# Substitutions at the interface of a nanobody and a bacterial thioredoxin

The surface that this nanobody covered on thiol reductase thioredoxin from Bacillaceae consisted mainly of two neighbouring loops and a helical patch. The loops offered nonpolar side chains and exposed backbone, while the patch was more polar and partly charged.

Target sequence: MNEWTREKLLEEIEGEETLSVVYFYTPMCGTCGLASKMLNITKELFPNLVFGQIDVNYARELALKWEIESVPCVIVFYKGKLLEKKYALQSVEHLYHWFNELQSKIN

Starting nanobody sequence: QVKLEESGGGSVQAGGSLRLSCAASGHIYEILFMGWFRQVPGKEREGVARIKADDGSTWYADSVRDRFTISQDNAKNTVYLQMNSLKLEDTAIYYCTLDYYSSSSDQNVKFVWGQGTQVTVSS

Here is the predicted structure of the unmutated complex.
């Protein structure tokens, strides 16, 4: 997944044609490594979605705004609007079904 | 709830030194990282230094490498930033950061930031 600055993240979540999936982490989060691997695998199944990641320490104001309480955290945006937020990324299969469900909501 | 208390900020002439301290209090099961970010008003937040609690390994931004030293006192849940050879561009608000687990059953890392301490470097 692409590493985003705070500015790039704000630009990408305004996309009008597709969902933007944003992965929040910190450098030495053990479970973030697993979450990153699952998201990179799942990303290949959704070439029409936008995926990015950011170290939450560079986005303090956004973490407060979106009430990000821990990491790993995944937020899915559509047209700048937070659709859903998850902390528990159980498997690639769960992520696949989750993103499919969200895509059906925006059509 | 976990809180960070920063101290040691202030004004100093260029070439001088300051030492920042940050103490964590509250319910902490395990500290993973402590560190420092800084921000000049109107600019993006910048990472300064981080220290890994378990083995003491460190990271520094290129702009401060060889001038700043991060260290820890794990018995006091405290991190320090020794700032030497200070430059005008080091003027900023410095924020302490903490990444931690709140219980042995946590799978997610919690994080908290301090309120910030002002460092002003003058010529």
């Amino acid at each position: 997944m692409n590493e985003w600055t705070r500015e790039k993240l704000l630009e990408e979540i305004e996309g009008e044609e597709t969902l933007s999936v944003v992965y929040f982490y910190t450098p030495m989060c053990g479970t973030c490594g697993l979450a990153s691997k699952m998201l990179n695998i799942t990303k290949e199944l959704f070439p029409n979605l936008v995926f990015g990641q950011i170290d939450v320490n560079y986005a303090r104001e956004l973490a407060l705004k979106w009430e990000i309480e821990s990491v790993p955290c995944v937020i899915v945006f559509y047209k700048g609007k937070l659709l859903e937020k998850k902390y528990a990324l159980q498997s690639v299969e769960h992520l696949y079904h989750w993103f499919n469900e969200l895509q059906s909501k925006i059509n | 709830q976990v809180k960070l208390e920063e101290s040691g900020g202030g004004s100093v002439q260029a070439g001088g030194s300051l030492r920042l301290s940050c103490a964590a209090s509250g319910h902490i099961y395990e500290i993973l990282f402590m560190g420092w970010f800084r921000q000049v008003p109107g600019k993006e937040r910048e990472g300064v230094a981080r220290i890994k609690a378990d083995d003491g390994s460190t990271w520094y931004a290129d702009s401060v490498r060889d001038r700043f030293t991060i260290s820890q006192d794990n018995a006091k849940n405290t991190v320090y930033l020794q700032m030497n050879s200070l430059k005008l561009e080091d003027t900023a608000i410095y924020y302490c950061t903490l990444d931690y687990y709140s219980s042995s059953s946590d799978q997610n890392v919690k994080f908290v930031w301090g309120q910030g301490t002002q460092v002003t470097v003058s010529s």

Residues are numbered sequentially along each chain, without an antibody numbering scheme. All structures and effects on binding were computed, and none was measured.

At the start, the binder's CDR3 loop lay against target loops T26–C29 and I68–P72, while CDR1 and CDR2 met target P27 and M28. The binder's framework residues F37 and W113 covered the helical patch around target N57. Each round changed the incumbent, meaning the best design so far.

## Round 1: D99L

D99L, in CDR3, was predicted to be strongly deleterious. The aspartate had rested against target T26, whereas the leucine variant could not be placed reliably on the target. The site may need a polar group, but there were no dependable new contacts to confirm this.

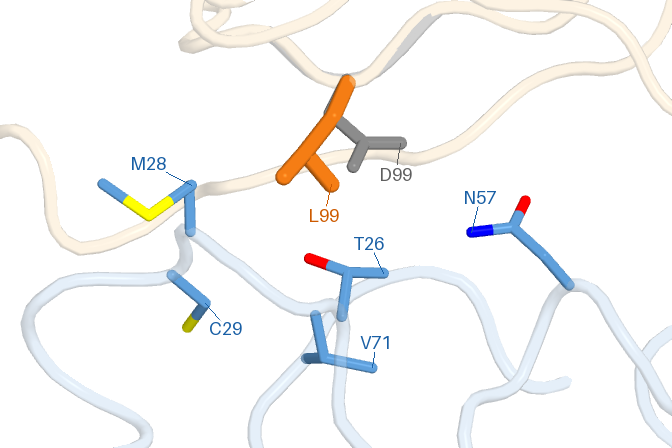
D99L laid onto the earlier pose near target T26, M28 and N57, with the old side chain gray, the new one orange and target residues blue. The close-ups each come from a single predicted structure, whose polar contacts are dashed; only those that persist from model to model count as bonds in the text.

## Round 2: V109L

The prediction for V109L was also strongly deleterious. This CDR3 valine had touched target C29 and formed a backbone hydrogen bond with target V71. No trustworthy pose emerged with leucine, suggesting that a longer side chain fitted poorly where the two backbones met.

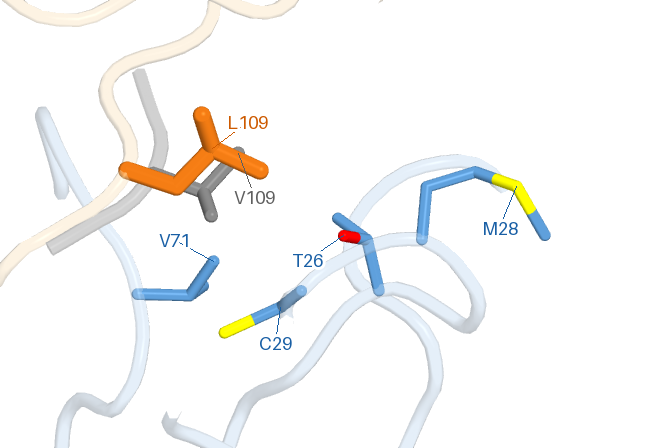
V109L beside target T26, M28, C29 and V71.

## Round 3: D99E

D99E was predicted to be neutral, so the starting design remained the incumbent. Glutamate kept the contact with target T26 and added a hydrogen bond to it, while binder K52 lost target M28. Retaining the carboxylate apparently made the extra length tolerable.

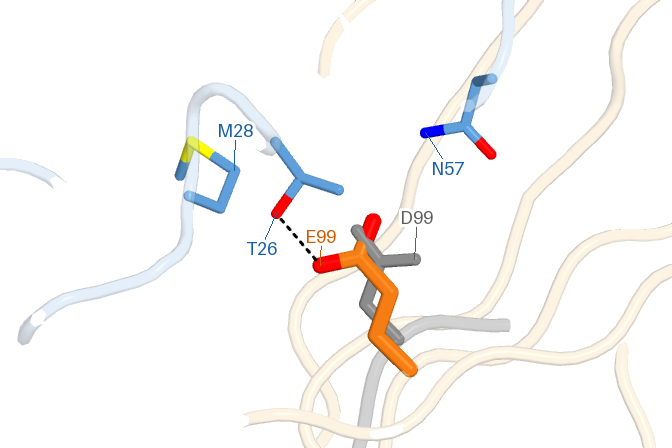
D99E beside target T26, M28 and N57.

## Round 4: F33L

F33L, in CDR1, was predicted to be beneficial and became the incumbent. Phenylalanine had leaned on target M28, but the binder now shifted, leaving leucine only grazing target N57 and R60. Binder L32 took over the contact with M28, and binder F37 moved from target N57 and Y58 to R60. Since leucine itself touched so little, the gain may have come from letting the binder settle differently.

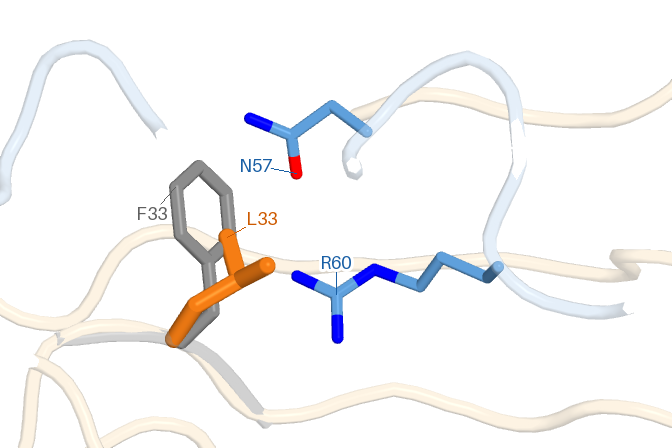
F33L near target N57 and R60, with the old binder laid onto the new pose.

## Round 5: N108Q

Lengthening a CDR3 amide with N108Q was predicted to be deleterious. Asparagine had hydrogen-bonded to target T31. Glutamine instead bonded to target S70 and the P72 backbone, and lay against target Y87. Elsewhere, binder Y101 and Q107 lost hydrogen bonds to the backbone of target M28 and G30, respectively, which may have outweighed the gains.

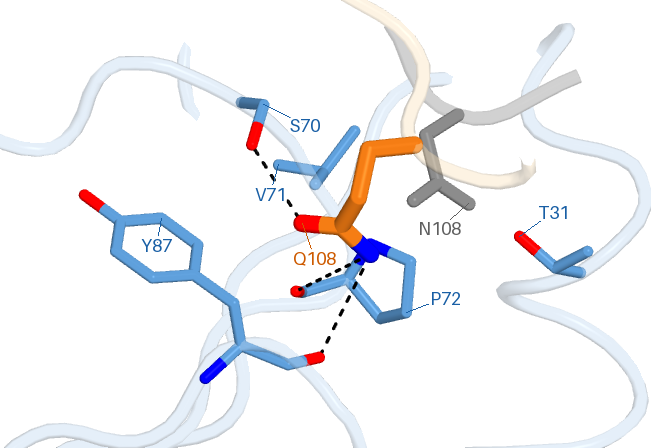
N108Q among target T31, S70, P72 and Y87.

## Round 6: N108I

N108I likewise came out as deleterious in the prediction. Isoleucine cannot make the side-chain hydrogen bond that asparagine had made to target T31, and it only brushed that residue and target S70–P72. A polar contact seemed to have been surrendered for very little packing.

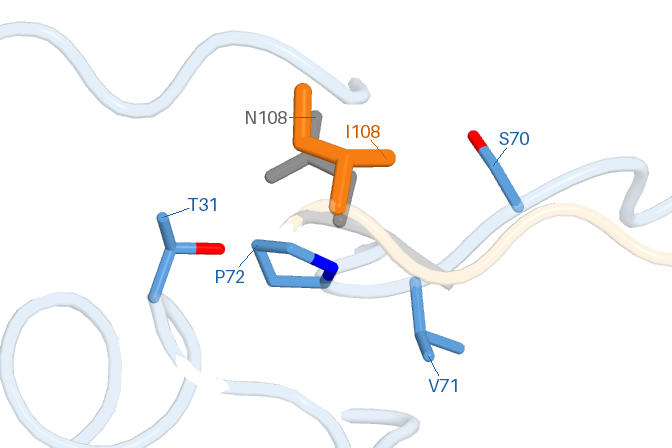
N108I near target T31, S70, V71 and P72.

## Round 7: V109F

V109F was predicted to be strongly deleterious. The backbone bond to target V71 survived, but the ring lay against target T26, M28 and V71 in place of valine's contact with C29, and the binder shifted. As with leucine, extra bulk probably suited this site poorly, even though the ring found surfaces to touch.

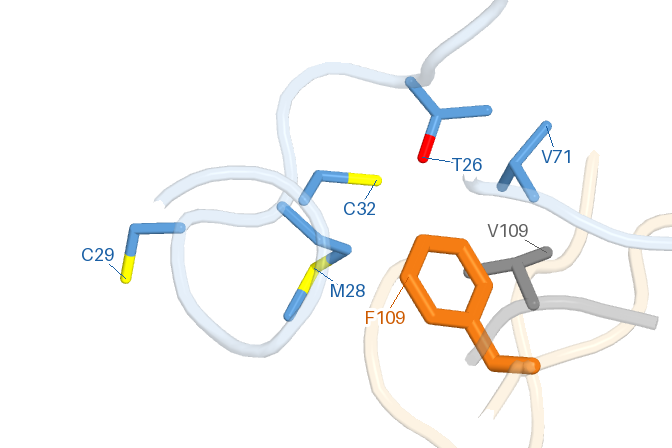
V109F among target T26, M28, C29 and V71.

## Round 8: N108L

A deleterious effect was predicted for N108L. Leucine exchanged the hydrogen bond to target T31 for packing against target S70 and Y87. The pose moved, with binder L33 replacing L32 against target M28. Nonpolar contact alone apparently could not make up for the lost amide.

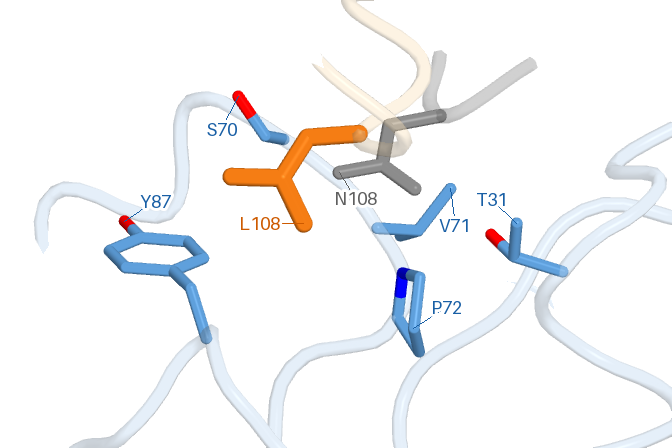
N108L near target T31, S70 and Y87.

## Round 9: N108R

N108R was predicted to be beneficial and joined F33L in the incumbent. Arginine gave up the bond to target T31 and rested against target S70, without forming a salt bridge. As the pose shifted, binder L33 settled onto target P27 and M28, and binder F37 returned to target N57. This repositioning may have helped, although partly similar moves had accompanied V109F and N108L, so the contacts did not fully explain the gain.

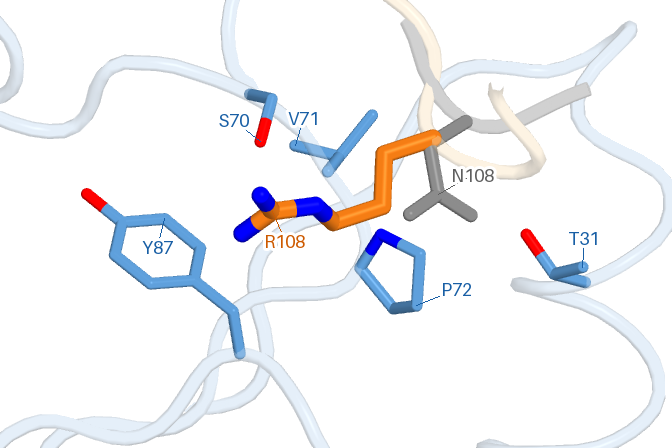
N108R near target T31, S70 and Y87.

## Round 10: T97I

At the base of CDR3, T97I was predicted to be strongly deleterious. Threonine had only skimmed target N57, and isoleucine made no lasting target contact. However, the incumbent's salt bridge from binder R50 to target D55 disappeared, as did binder D99's hydrogen bond to target N57 and binder L33's contact with target P27. The larger side chain probably acted indirectly, by disturbing its neighbours.

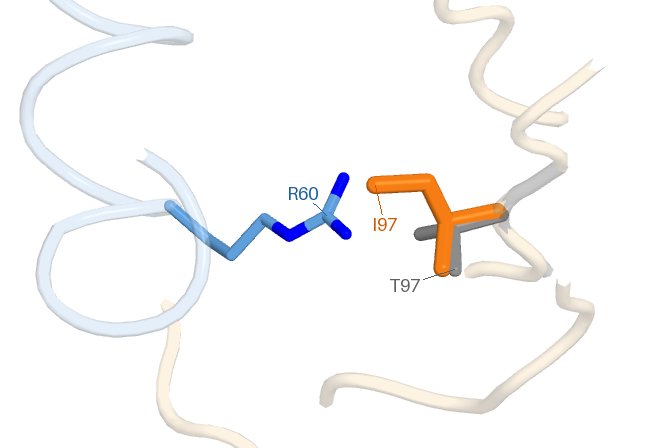
T97I near target R60, with the old binder laid onto the new pose.

## Round 11: D99Y

D99Y had a strongly deleterious predicted effect. The aspartate had touched target T26 and hydrogen-bonded to target N57, while tyrosine left the binder without a reliable placement. Together with the leucine and glutamate results, this suggested a preference for an acidic side chain of modest size.

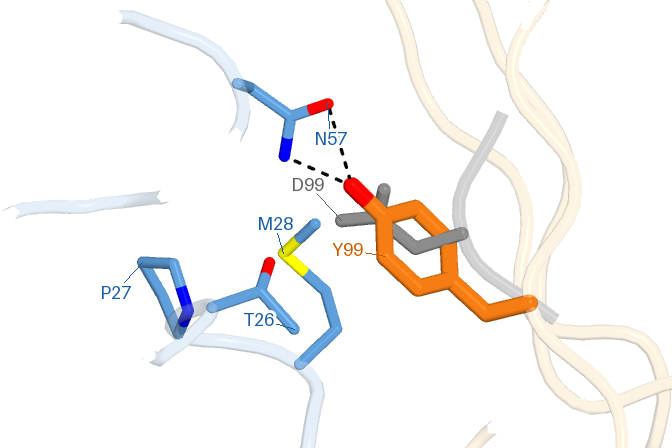
D99Y beside target T26, P27, M28 and N57.

## Round 12: K110R

The conservative CDR3 substitution K110R was predicted to be neutral and was not kept. Lysine had made glancing contact with target E69 and S70. Arginine sat more firmly against S70, while binder L32 lost target M28. With the positive charge preserved, these small adjustments seemed to matter little.

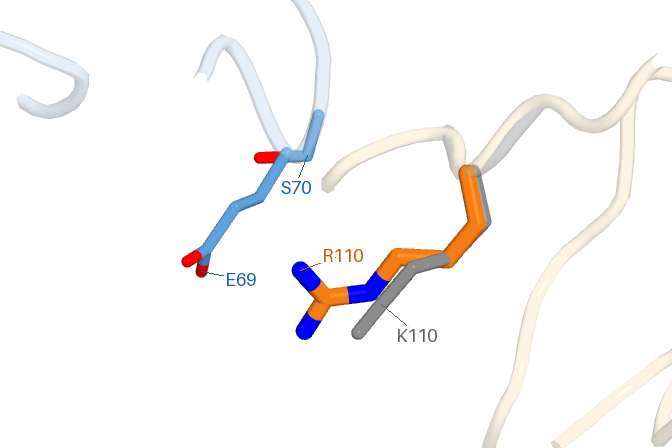
K110R beside target E69 and S70.

## Round 13: F111L

F111L, also in CDR3, was predicted to be strongly deleterious. The ring had spanned target V56 on the helical patch and the target loop from I68 to V71. Leucine gained a backbone hydrogen bond with target E69 but no longer reached I68 or V71, and binder W113 lost its packing against target N57. The smaller side chain probably left this hydrophobic site underfilled.

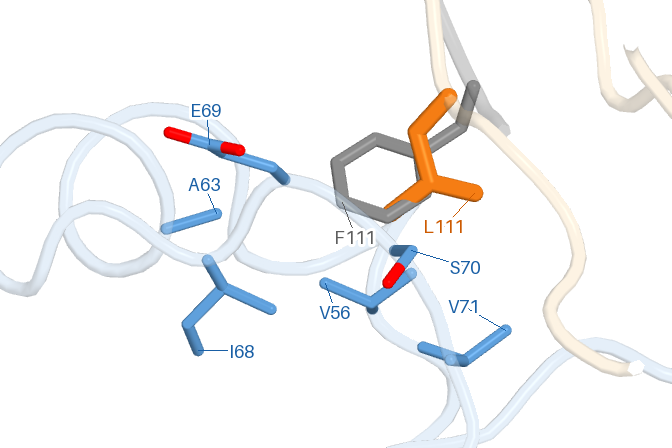
F111L among target V56, I68, E69, S70 and V71.

## Round 14: S102Y

S102Y was neutral in the prediction and left the incumbent unchanged. Neither serine nor tyrosine at this CDR3 position held a steady contact with the target, which may explain why a large ring was tolerated. Binder L32 and Q107 lost their packing against target M28 and T31, respectively, at no evident cost.

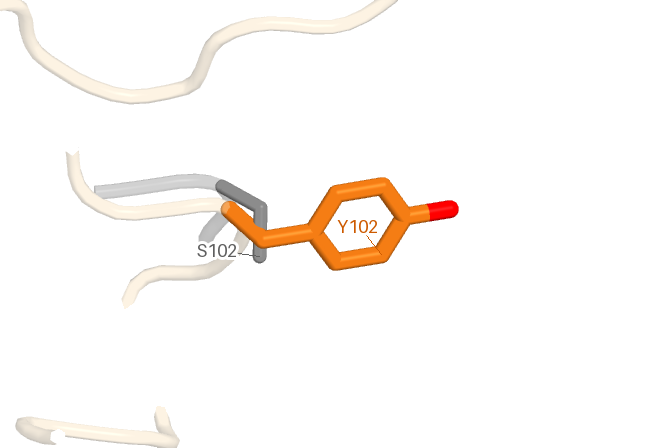
S102Y, with no target residue close enough to be drawn.

## Round 15: R50K/T97S/F111L

Together, R50K/T97S/F111L were predicted to be strongly deleterious. In CDR2, lysine kept arginine's salt bridge to target D55 but lost its contact with target P27. Binder S97, like threonine, scarcely reached target N57, and binder L111 again lost target I68. F111L was a plausible cause given its result alone, but the effects of the other substitutions could not be separated.

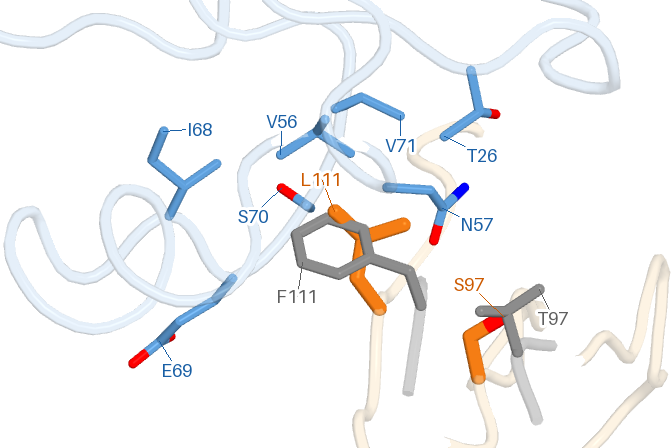
F111L and T97S near target V56, N57, I68, E69 and V71.

## Round 16: R108D

Reversing a charge with R108D was predicted to be deleterious. Aspartate left target S70, hydrogen-bonded to target T31 and touched target V71 and P72. The binder shifted, its D99 gaining a salt bridge with target R60, while its L33 lost target P27 and its F37 lost target N57 and Y58. Binder E44 also approached target E61, so lost packing and charge repulsion may both have contributed.

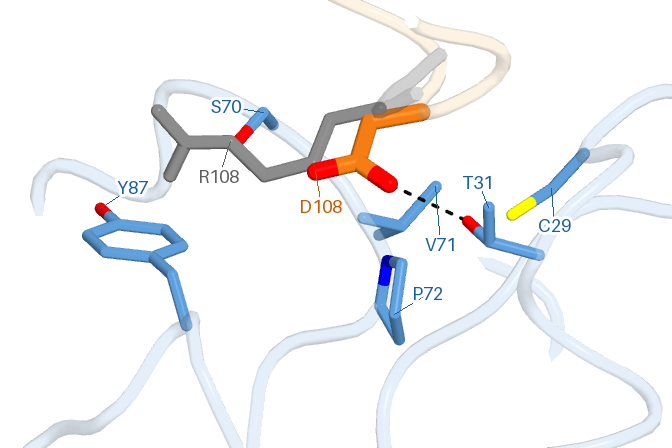
R108D among target T31, S70, V71 and P72.

## Round 17: T97S/S102Y/R108Q

T97S/S102Y/R108Q was predicted to be beneficial, and all three substitutions entered the incumbent. Glutamine retained arginine's packing against target S70 and added hydrogen bonds to it and to the backbone of target V71 and P72. Binder S97 still only grazed target N57, and binder Y102 had no steady contact. Binder E44 gained a bond to the target E7 backbone.

An amide can both donate and accept hydrogen bonds, which suits an exposed loop. Yet glutamine had fared poorly in round 5, in a design lacking only T97S and S102Y. One or both of those therefore seemed to matter, though their contacts did not reveal how.

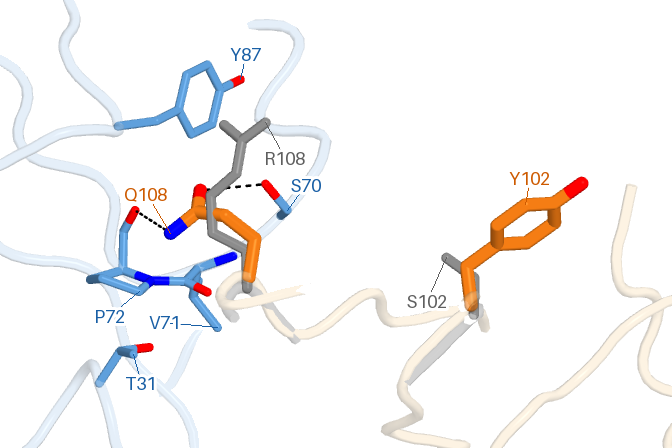
R108Q and S102Y, shown with target S70, V71, P72 and Y87.

## Round 18: L32I/W59F/V109P

The prediction for L32I/W59F/V109P was strongly deleterious. In CDR1, I32 made firmer contact with target M28, while in CDR2, position 59 traded a faint touch on target Y58 for one on M28. Binder P109 kept the contact with target C29 and a backbone bond with target V71, but neighbouring Q108 lost its hold on target S70. Proline restricts the backbone and lacks an amide hydrogen, which made it a suspect, although no variant tested it alone.

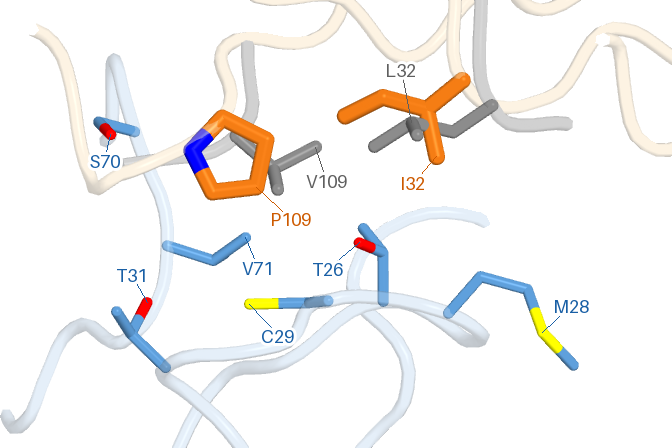
V109P and L32I near target M28, C29, S70 and V71.

## The final design

The best design overall came from round 17 and carried F33L/T97S/S102Y/N108Q relative to the start. It was predicted to be a large improvement on the starting nanobody, with a confidently modelled interface.

Final nanobody sequence: QVKLEESGGGSVQAGGSLRLSCAASGHIYEILLMGWFRQVPGKEREGVARIKADDGSTWYADSVRDRFTISQDNAKNTVYLQMNSLKLEDTAIYYCSLDYYYSSSDQQVKFVWGQGTQVTVSS

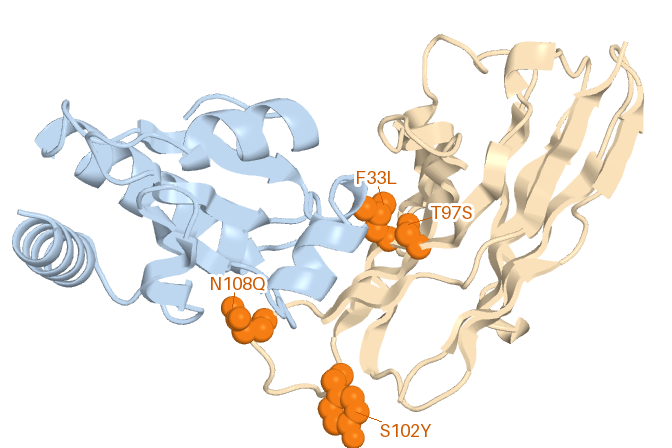
The whole final complex, with the target pale blue, the binder pale orange and the side chains of F33L/T97S/S102Y/N108Q as orange spheres.

## What this target wants from a binder

The predictions favored a closely fitted CDR3. Binder position 109 did best with a compact valine against target C29, its backbone paired with target V71. Position 111 preferred an aromatic ring spanning target V56, I68 and V71, and position 99 an acid beside target T26 and N57.

Around that core, the favored binder had leucine at 33 against target P27 and M28, its R50 paired with target D55, and its framework F37 and W113 on the helical patch. Position 108 depended on context. A long polar side chain against target S70 did best, either arginine or, when accompanied by T97S/S102Y, glutamine. Positions 102 and 110 tolerated the single substitutions tried.

The predictions argued against enlarging binder V109, shrinking F111, or placing leucine or tyrosine at 99, isoleucine at 97, or leucine, isoleucine or aspartate at 108. They also favored judging each side chain by its effect on the whole interface, because a new local hydrogen bond often came with lost contacts elsewhere.